Mutating a minibinder against a Gordonia DUF3168 protein

The surface this binder covers is a patch of strands, loops and a little helix on a DUF3168 domain-containing protein from Gordonia, where nonpolar side chains lie among positively charged ones. All structures and binding effects here are computed rather than measured, and they may be mistaken.

Target sequence: MTDTVVFPKVEAELVRVLGERLPGLPVAAQVRPQVIPESGCVLVLAVGGTGRTLALSQRLVQVFVWAGTASAAAALIEQVVAAVVDAGRDPAEKRVRGVGVAGEPSFNPDPDSSMPRYSATLILVVRGKPTG

Starting binder, 73 residues: SRRRREEERNAAAMRRQVERVLRKNGKTGVRVKVKAFTARLFEVTLIRPGRPDIVFLADDEATEQQIAHDAGL

The predicted pose of the binder on its target:
Amino acid sequence: MTDTVVFPKVEAELVRVLGERLPGLPVAAQVRPQVIPESGCVLVLAVGGTGRTLALSQRLVQVFVWAGTASAAAALIEQVVAAVVDAGRDPAEKRVRGVGVAGEPSFNPDPDSSMPRYSATLILVVRGKPTG
Amino acid sequence: SRRRREEERNAAAMRRQVERVLRKNGKTGVRVKVKAFTARLFEVTLIRPGRPDIVFLADDEATEQQIAHDAGL
């Protein structure tokens, strides 16, 4: 039927959104970055969710943020969350229709690095693309 | 606020669109409530006496066909 859609990878949508709103910030999807710069970087990881309607899908995404100090990482994850939430409210946004915070930013030490890390969990509602 | 007022206007527009779809499909006695999450994303509730509510998400790009499908029409 004419309303069949394919949902994009939610991590790709977040990489796009963050690249647009926080240019210069390295953002990885799914796979932990091998090199973690002290200036900061982000990992996004889809952790669940299901389609809710014919055209809209609700997805849970975990966000991890590293920086050279715990204070810097805490500040950076707040900027990341604010940028994504603002994208969900922006009428010009291509596919992200809404963003909520399911888990507030909290300190989340990385067992494989001494670099401080924070994490948060976001809910994104994304619009599917017509088949093709 | 300006953002809140825009959301309220857009929710009213969504409600009218859903009402039009219901009328085109011969449905009467259905009350439509719309809650805005953003200027583009809404929760639609269809209330019919003696029946469970129907609740679905819609955005401002929803087609009448998509609304009809999600409304169970």

In the starting model, the binder's strands and nearby loops lie against the target's L56, R89, P91, R97, V125 and R127, while its second helix meets the target's T53 and L54. Each mutant is made from the template, meaning the best design so far, and is compared with it. Mutations are always in the binder.

1. Consider Q66→E, in the binder's second helix. Does it raise, lower, or preserve binding to the target? Prediction: Raises it. Glutamine rests against the target's L54. Glutamate keeps that contact, reaches A55 as well, and forms a salt bridge with the target's R127. The two side chains are nearly the same shape, so the gain probably comes from placing a negative charge beside the arginine. This mutant becomes the template.

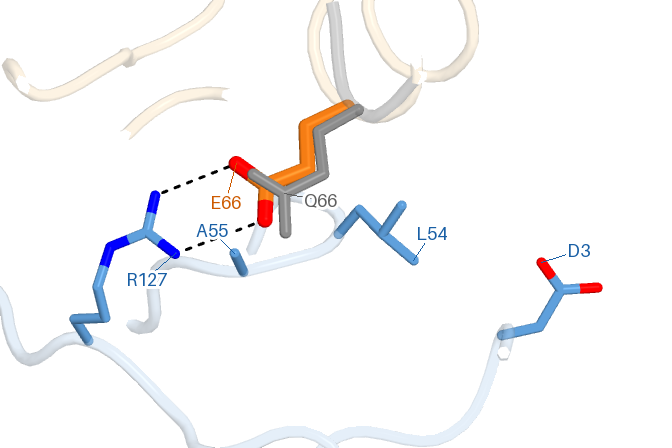
Q66→E near the target's L54, A55 and R127, with the old side chain in gray, the new one in orange and target residues in blue. Here and below, any dashes link polar atoms that lie close in one sampled model; only those that persist from model to model count as bonds in the text.

2. Could E66→R cost the binder some of its grip on the target? Prediction: Yes, the grip loosens sharply. The template's glutamate touches the target's L54 and A55 and pairs with R127, whereas the arginine mutant cannot be placed on the target with confidence. There are no new contacts to read, but trading attraction to R127 for repulsion is a likely cause. E66 stays.

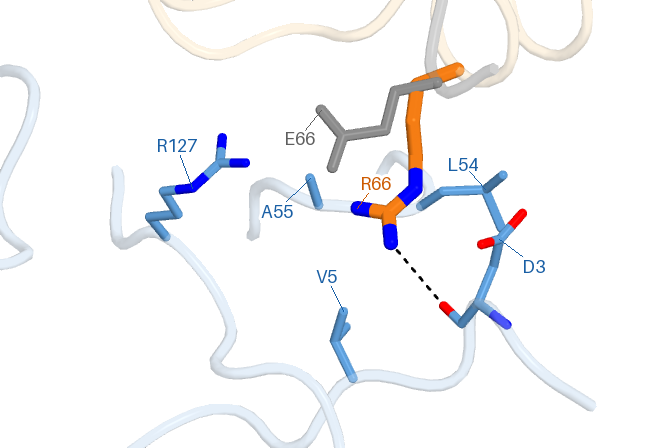
E66→R with the target's D3, L54, A55 and R127.

3. Could you describe how E66→Y fares against the target compared with the template? Prediction: It fares worse. Tyrosine still lies against the target's L54 and A55, but it has no charge to pair with R127. Elsewhere, the binder's T38 and R40 give up hydrogen bonds to the target's backbone, while R40 finds another at the target's D90 and the binder's D60 pairs with R97. The missing bridge to R127 is the simplest explanation, and the template is unchanged.

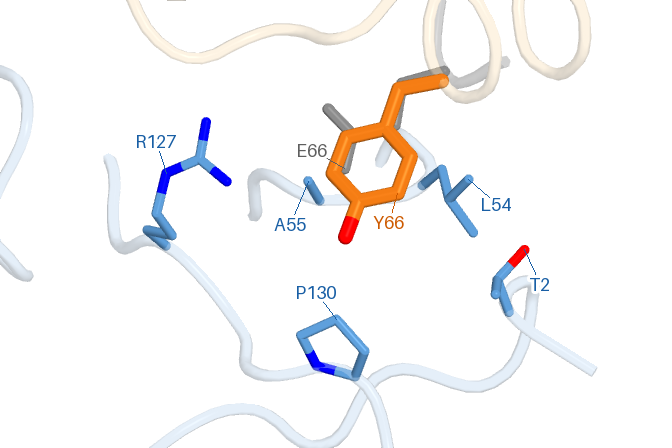
E66→Y with the target's L54, A55, R127 and P130.

4. Tell me plainly whether R40→M/L41→M, in a binder loop and the strand that follows it, helps or harms binding. Prediction: Neither, really. R40 hydrogen-bonds to the backbone of the target's P91 and E93, but it also holds a positive charge near the target's R97. Methionine sheds both the bonds and the charge, and settles against R89, D90, P91 and R97. At position 41, methionine keeps leucine's contacts with the target's R97 and V125 and adds L56. Gains and losses may cancel, though the two mutations cannot be judged separately. Neither is kept.

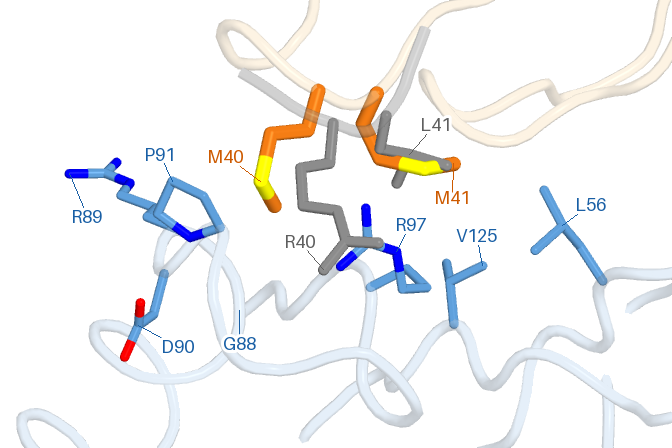
R40→M/L41→M with the target's L56, R89, P91, R97 and V125.

5. Consider L41→D by itself. Does it raise, lower, or preserve binding? Prediction: Lowers it greatly. Leucine lies against the target's R97 and V125. Aspartate makes a salt bridge with R97 and a hydrogen bond to the backbone of G98, but it leaves V125. The position seems to need nonpolar contact with that valine, and the new polar bonds may not repay the cost of taking a charged group out of water. L41 stays.

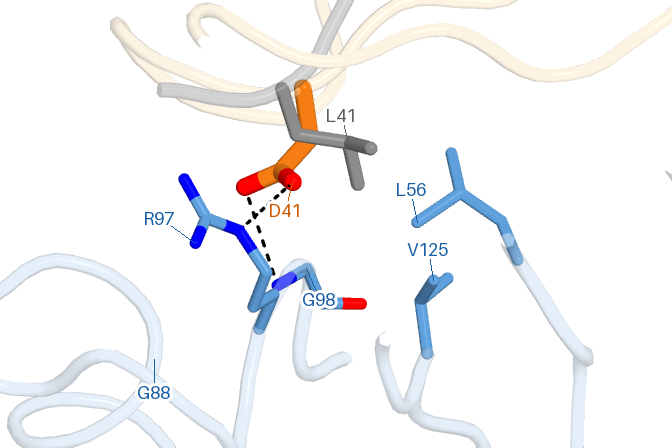
L41→D with the target's R97, G98 and V125.

6. Could D59→W, in the binder's third strand, cost it some of its grip? Prediction: Yes, the grip loosens a great deal. Aspartate sits against the target's L56 and forms salt bridges with both R97 and R127. With tryptophan, no reliable bound arrangement emerges. A large neutral ring cannot replace those charge pairs and probably crowds the space between the arginines. The template keeps D59.

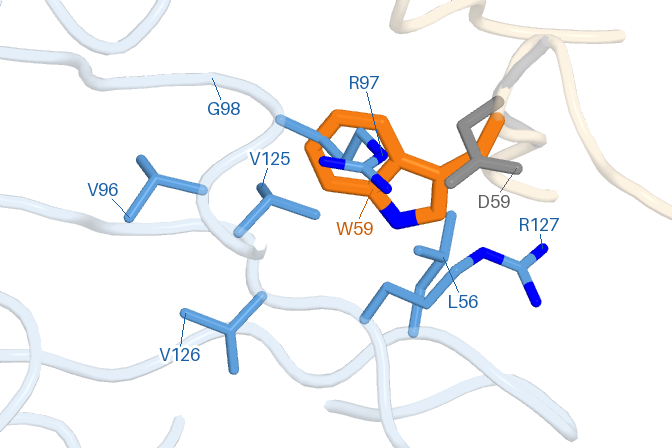
D59→W, laid onto the template's pose, with the target's L56, R97, V125 and R127.

7. How does E66→W fare against the target compared with the template? Prediction: It fares worse. Tryptophan keeps glutamate's contacts with the target's L54 and A55 and spreads over R127 and P130, but the salt bridge is gone. As with tyrosine, an aromatic ring appears to fit here without making up for the lost charge. The mutation is dropped.

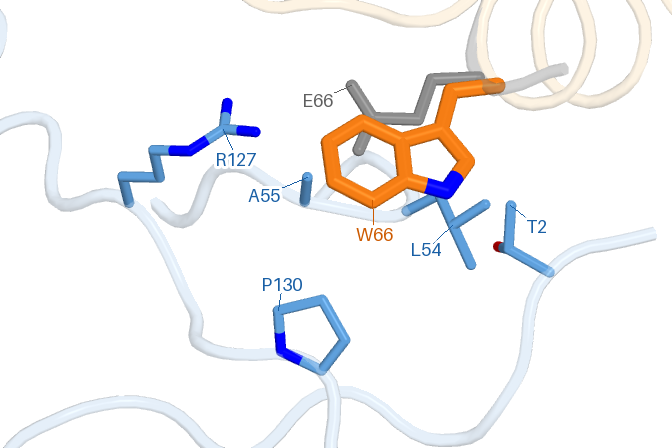
E66→W with the target's L54, A55, R127 and P130.

8. Tell me plainly whether D59→E helps or harms binding. Prediction: Harms it, and badly. Glutamate has the same charge as the aspartate that links the target's R97 and R127, and it is only one methylene group longer, yet the mutant has no dependable position on the target. This suggests that reach matters as well as charge, with the shorter side chain holding its carboxylate where both arginines can use it. D59 stays.

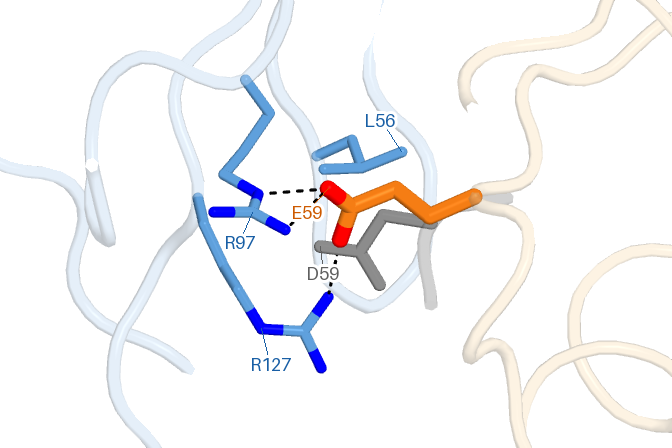
D59→E with the target's L56, R97 and R127.

9. Consider D70→Y, in the binder's second helix. Does it raise, lower, or preserve binding? Prediction: Lowers it. Aspartate touches the target's T53 and hydrogen-bonds to the backbone of L54. Tyrosine touches both residues and hydrogen-bonds to T53 instead, while the binder's E66 slips away from the target's A55. New salt bridges from the binder's R3 and E7 to the target's D86 and R89 do not rescue it. The backbone bond may be what seats this helix, and the template stands.

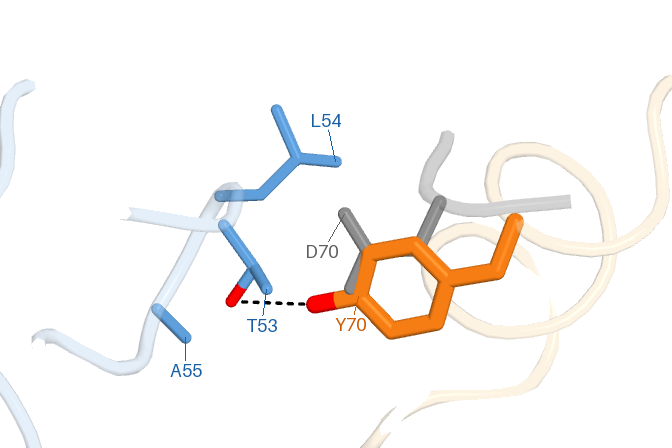
D70→Y with the target's T53, L54 and A55.

10. Could Q65→F, in the same helix, cost the binder some of its grip? Prediction: No, the grip stays about as before. Glutamine only grazes the target's M1, while phenylalanine rests against M1, D3 and L54. The added contact brings no clear benefit, perhaps because the end of a chain is often mobile and offers little firm support. The mutation is not carried forward.

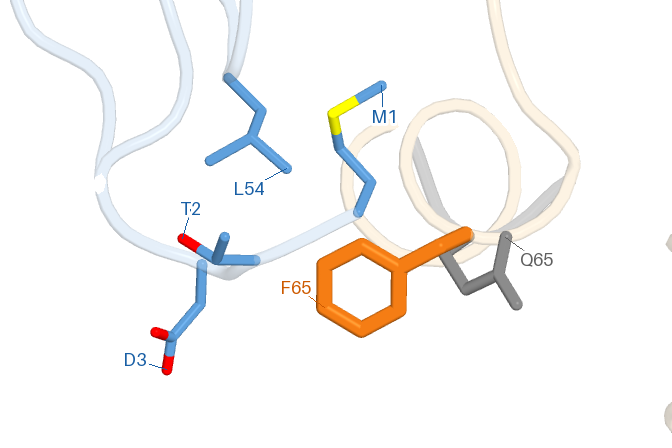
Q65→F with the target's M1, D3 and L54.

11. Could you say briefly how D70→H fares compared with the template? Prediction: It fares worse. Histidine touches the target's T53 and L54 but lacks aspartate's hydrogen bond to the L54 backbone. The binder's E66 again loses the target's A55, and its L57 loses V125. Both rings tried at position 70 give up the same backbone bond, which supports the idea that it matters more than added bulk. D70 stays.

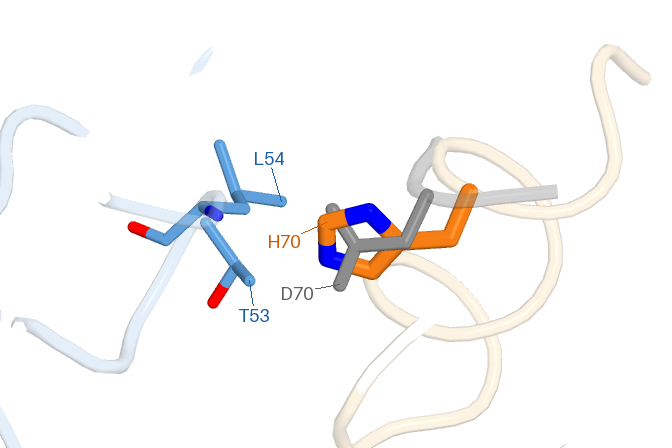
D70→H with the target's T53 and L54.

12. Tell me plainly whether E61→R/Q65→R, in a binder loop and the second helix, helps or harms binding. Prediction: Helps. E61 forms salt bridges with the target's R97 and R127, whereas R61 gives these up and lies against R97 despite their like charges. R65 replaces a faint touch on the target's M1 with a salt bridge to its D3. Meanwhile, the binder's D60 pairs with R97, and its T38 and R40 lose hydrogen bonds to the target's backbone. The new bridges may outweigh the losses, but the contacts do not fully explain the gain, and neither mutation can be credited alone. Both enter the template.

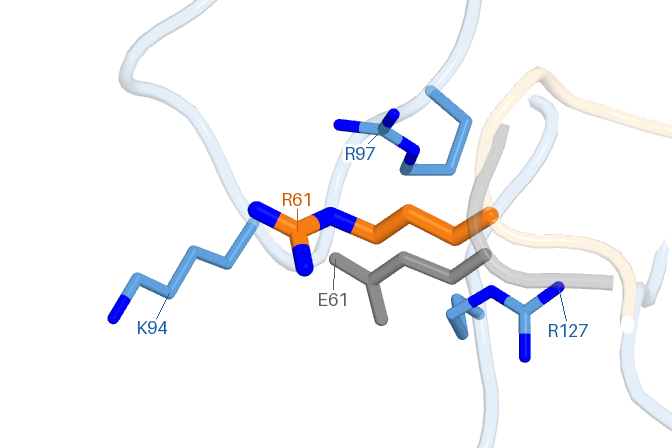
E61→R with the target's K94, R97 and R127.

13. Consider R40→V. Does it raise, lower, or preserve binding? Prediction: Raises it. In this template, the loop arginine only rests against the target's P91. Valine keeps that contact and adds R89, while the binder's L57 reaches the target's Q58 and its R61 gains a hydrogen bond to the backbone of P91. A compact neutral side chain plausibly suits this positively charged area better than an arginine that no longer makes hydrogen bonds to it. V40 joins the template.

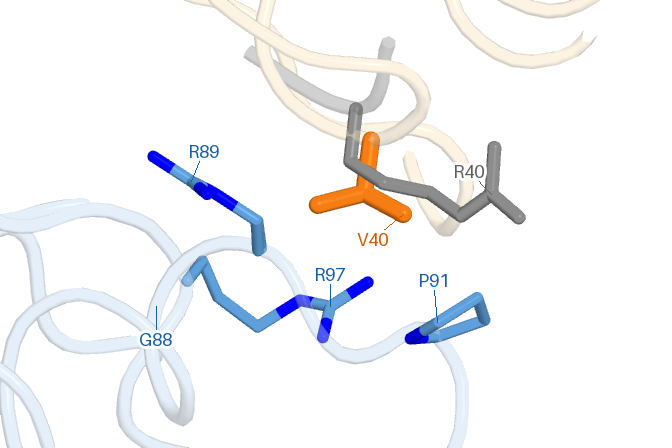
R40→V with the target's R89, P91 and R97.

14. Could E66→Q, which restores the starting residue, cost the binder some of its grip? Prediction: Yes, the grip loosens markedly. Glutamine keeps the contacts with the target's L54 and A55 and still reaches R127, but through a hydrogen bond in place of a salt bridge. With shape and neighbors so little changed, the negative charge looks like the deciding feature. E66 is retained.

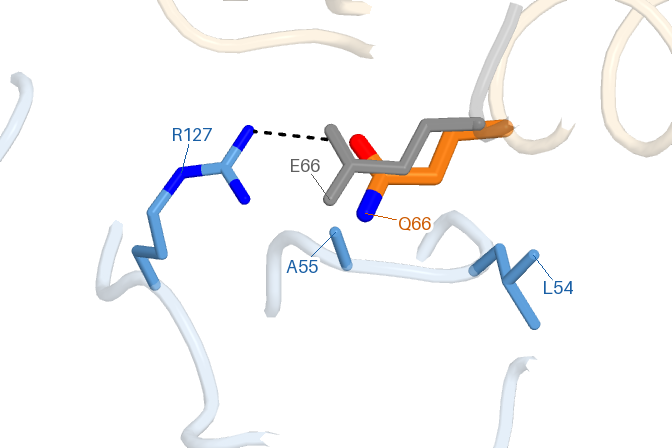
E66→Q with the target's L54, A55 and R127.

15. How does A62→F, in a binder loop, fare compared with the template? Prediction: It fares far worse. Alanine just brushes the target's R127, and phenylalanine lies against the target's L56 instead. That contact looks favorable and does not explain the drop. One possibility is that the ring strains the loop or crowds the nearby salt bridges. A62 stays.

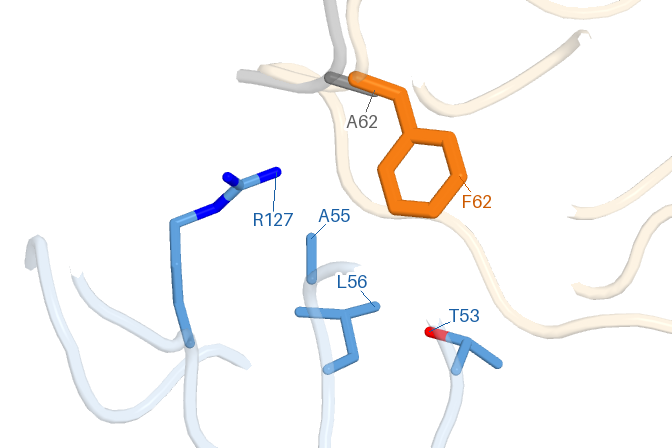
A62→F with the target's A55, L56 and R127.

16. Tell me plainly whether D59→Q/R61→K helps or harms binding. Prediction: Harms it severely. In the template, D59 pairs with the target's R97 and R127, while R61 lies along K94, R97 and R127 and hydrogen-bonds to the backbone of P91. The double mutant yields no trustworthy model of the complex. Losing D59 is the likelier cause, given the other substitutions there, but the lysine's share is unknown. Neither mutation is kept.

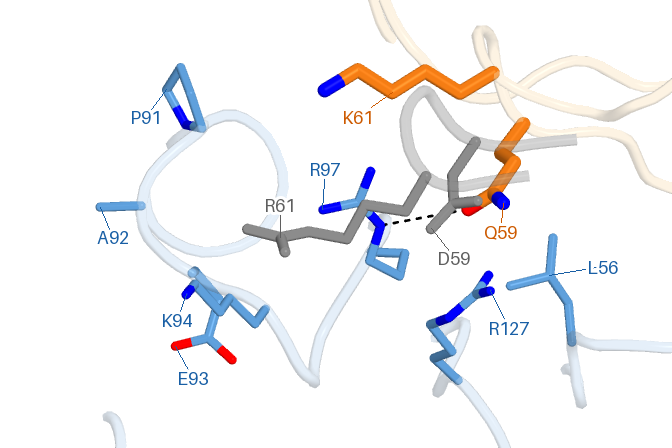
D59→Q/R61→K with the target's P91, K94, R97 and R127.

17. Consider L41→F/E66→D. Does the pair raise, lower, or preserve binding? Prediction: Lowers it by a wide margin. Phenylalanine keeps leucine's contact with the target's V125 and adds G98. Aspartate keeps glutamate's salt bridge with the target's R127 but no longer touches L54 or A55. The shorter acid may leave the helix less well supported, the ring may be too bulky, or both. The template is unchanged.

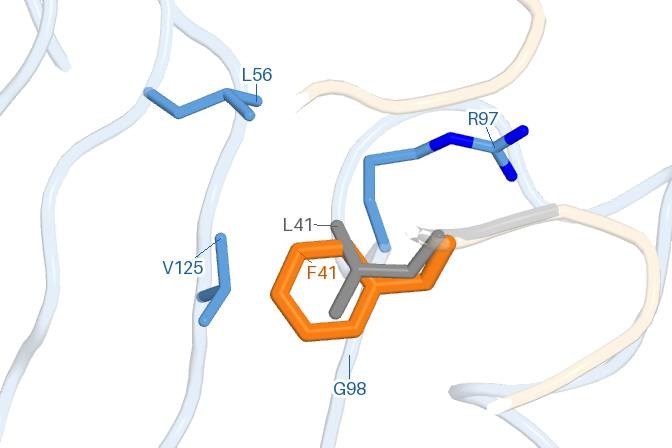
L41→F with the target's R97, G98 and V125.

The best design overall is mutant 13, which carries R40→V/E61→R/Q65→R/Q66→E. It is predicted to bind far better than the starting design, and its interface is modelled with confidence.

Final binder: SRRRREEERNAAAMRRQVERVLRKNGKTGVRVKVKAFTAVLFEVTLIRPGRPDIVFLADDRATEREIAHDAGL

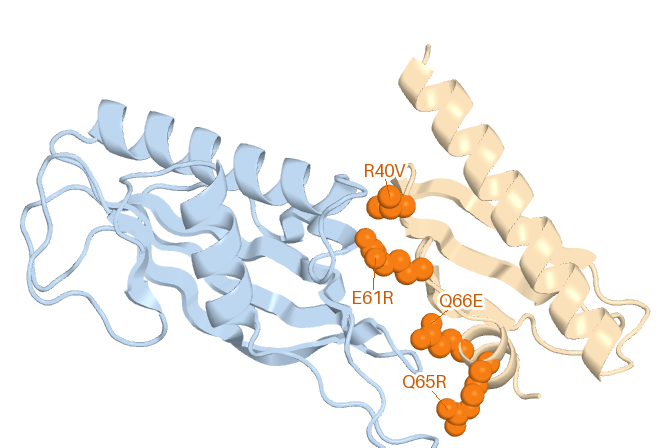
The whole final complex, with the target in pale blue, the binder in pale orange and the side chains that differ from the start as orange spheres.

What does this target want from a binder? Above all, the predictions favor precisely placed acids facing its R97 and R127. Binder position 59 calls for aspartate, which pairs with both, and even glutamate is a poor substitute. Position 66 calls for glutamate, which pairs with R127 while touching the target's L54 and A55. Neutral or positive replacements there all do worse.

Around those charges, the predictions favor leucine at binder position 41 against the target's V125, a compact valine at 40 against R89 and P91, and aspartate at 70 to hydrogen-bond to the L54 backbone. Arginines at 61 and 65 are favored as a pair, so not every position near the target's arginines needs an acid. The changes to avoid are an acid at 41 and aromatic rings at 59, 62, 66 or 70, since extra contact at these positions brings no gain in predicted binding.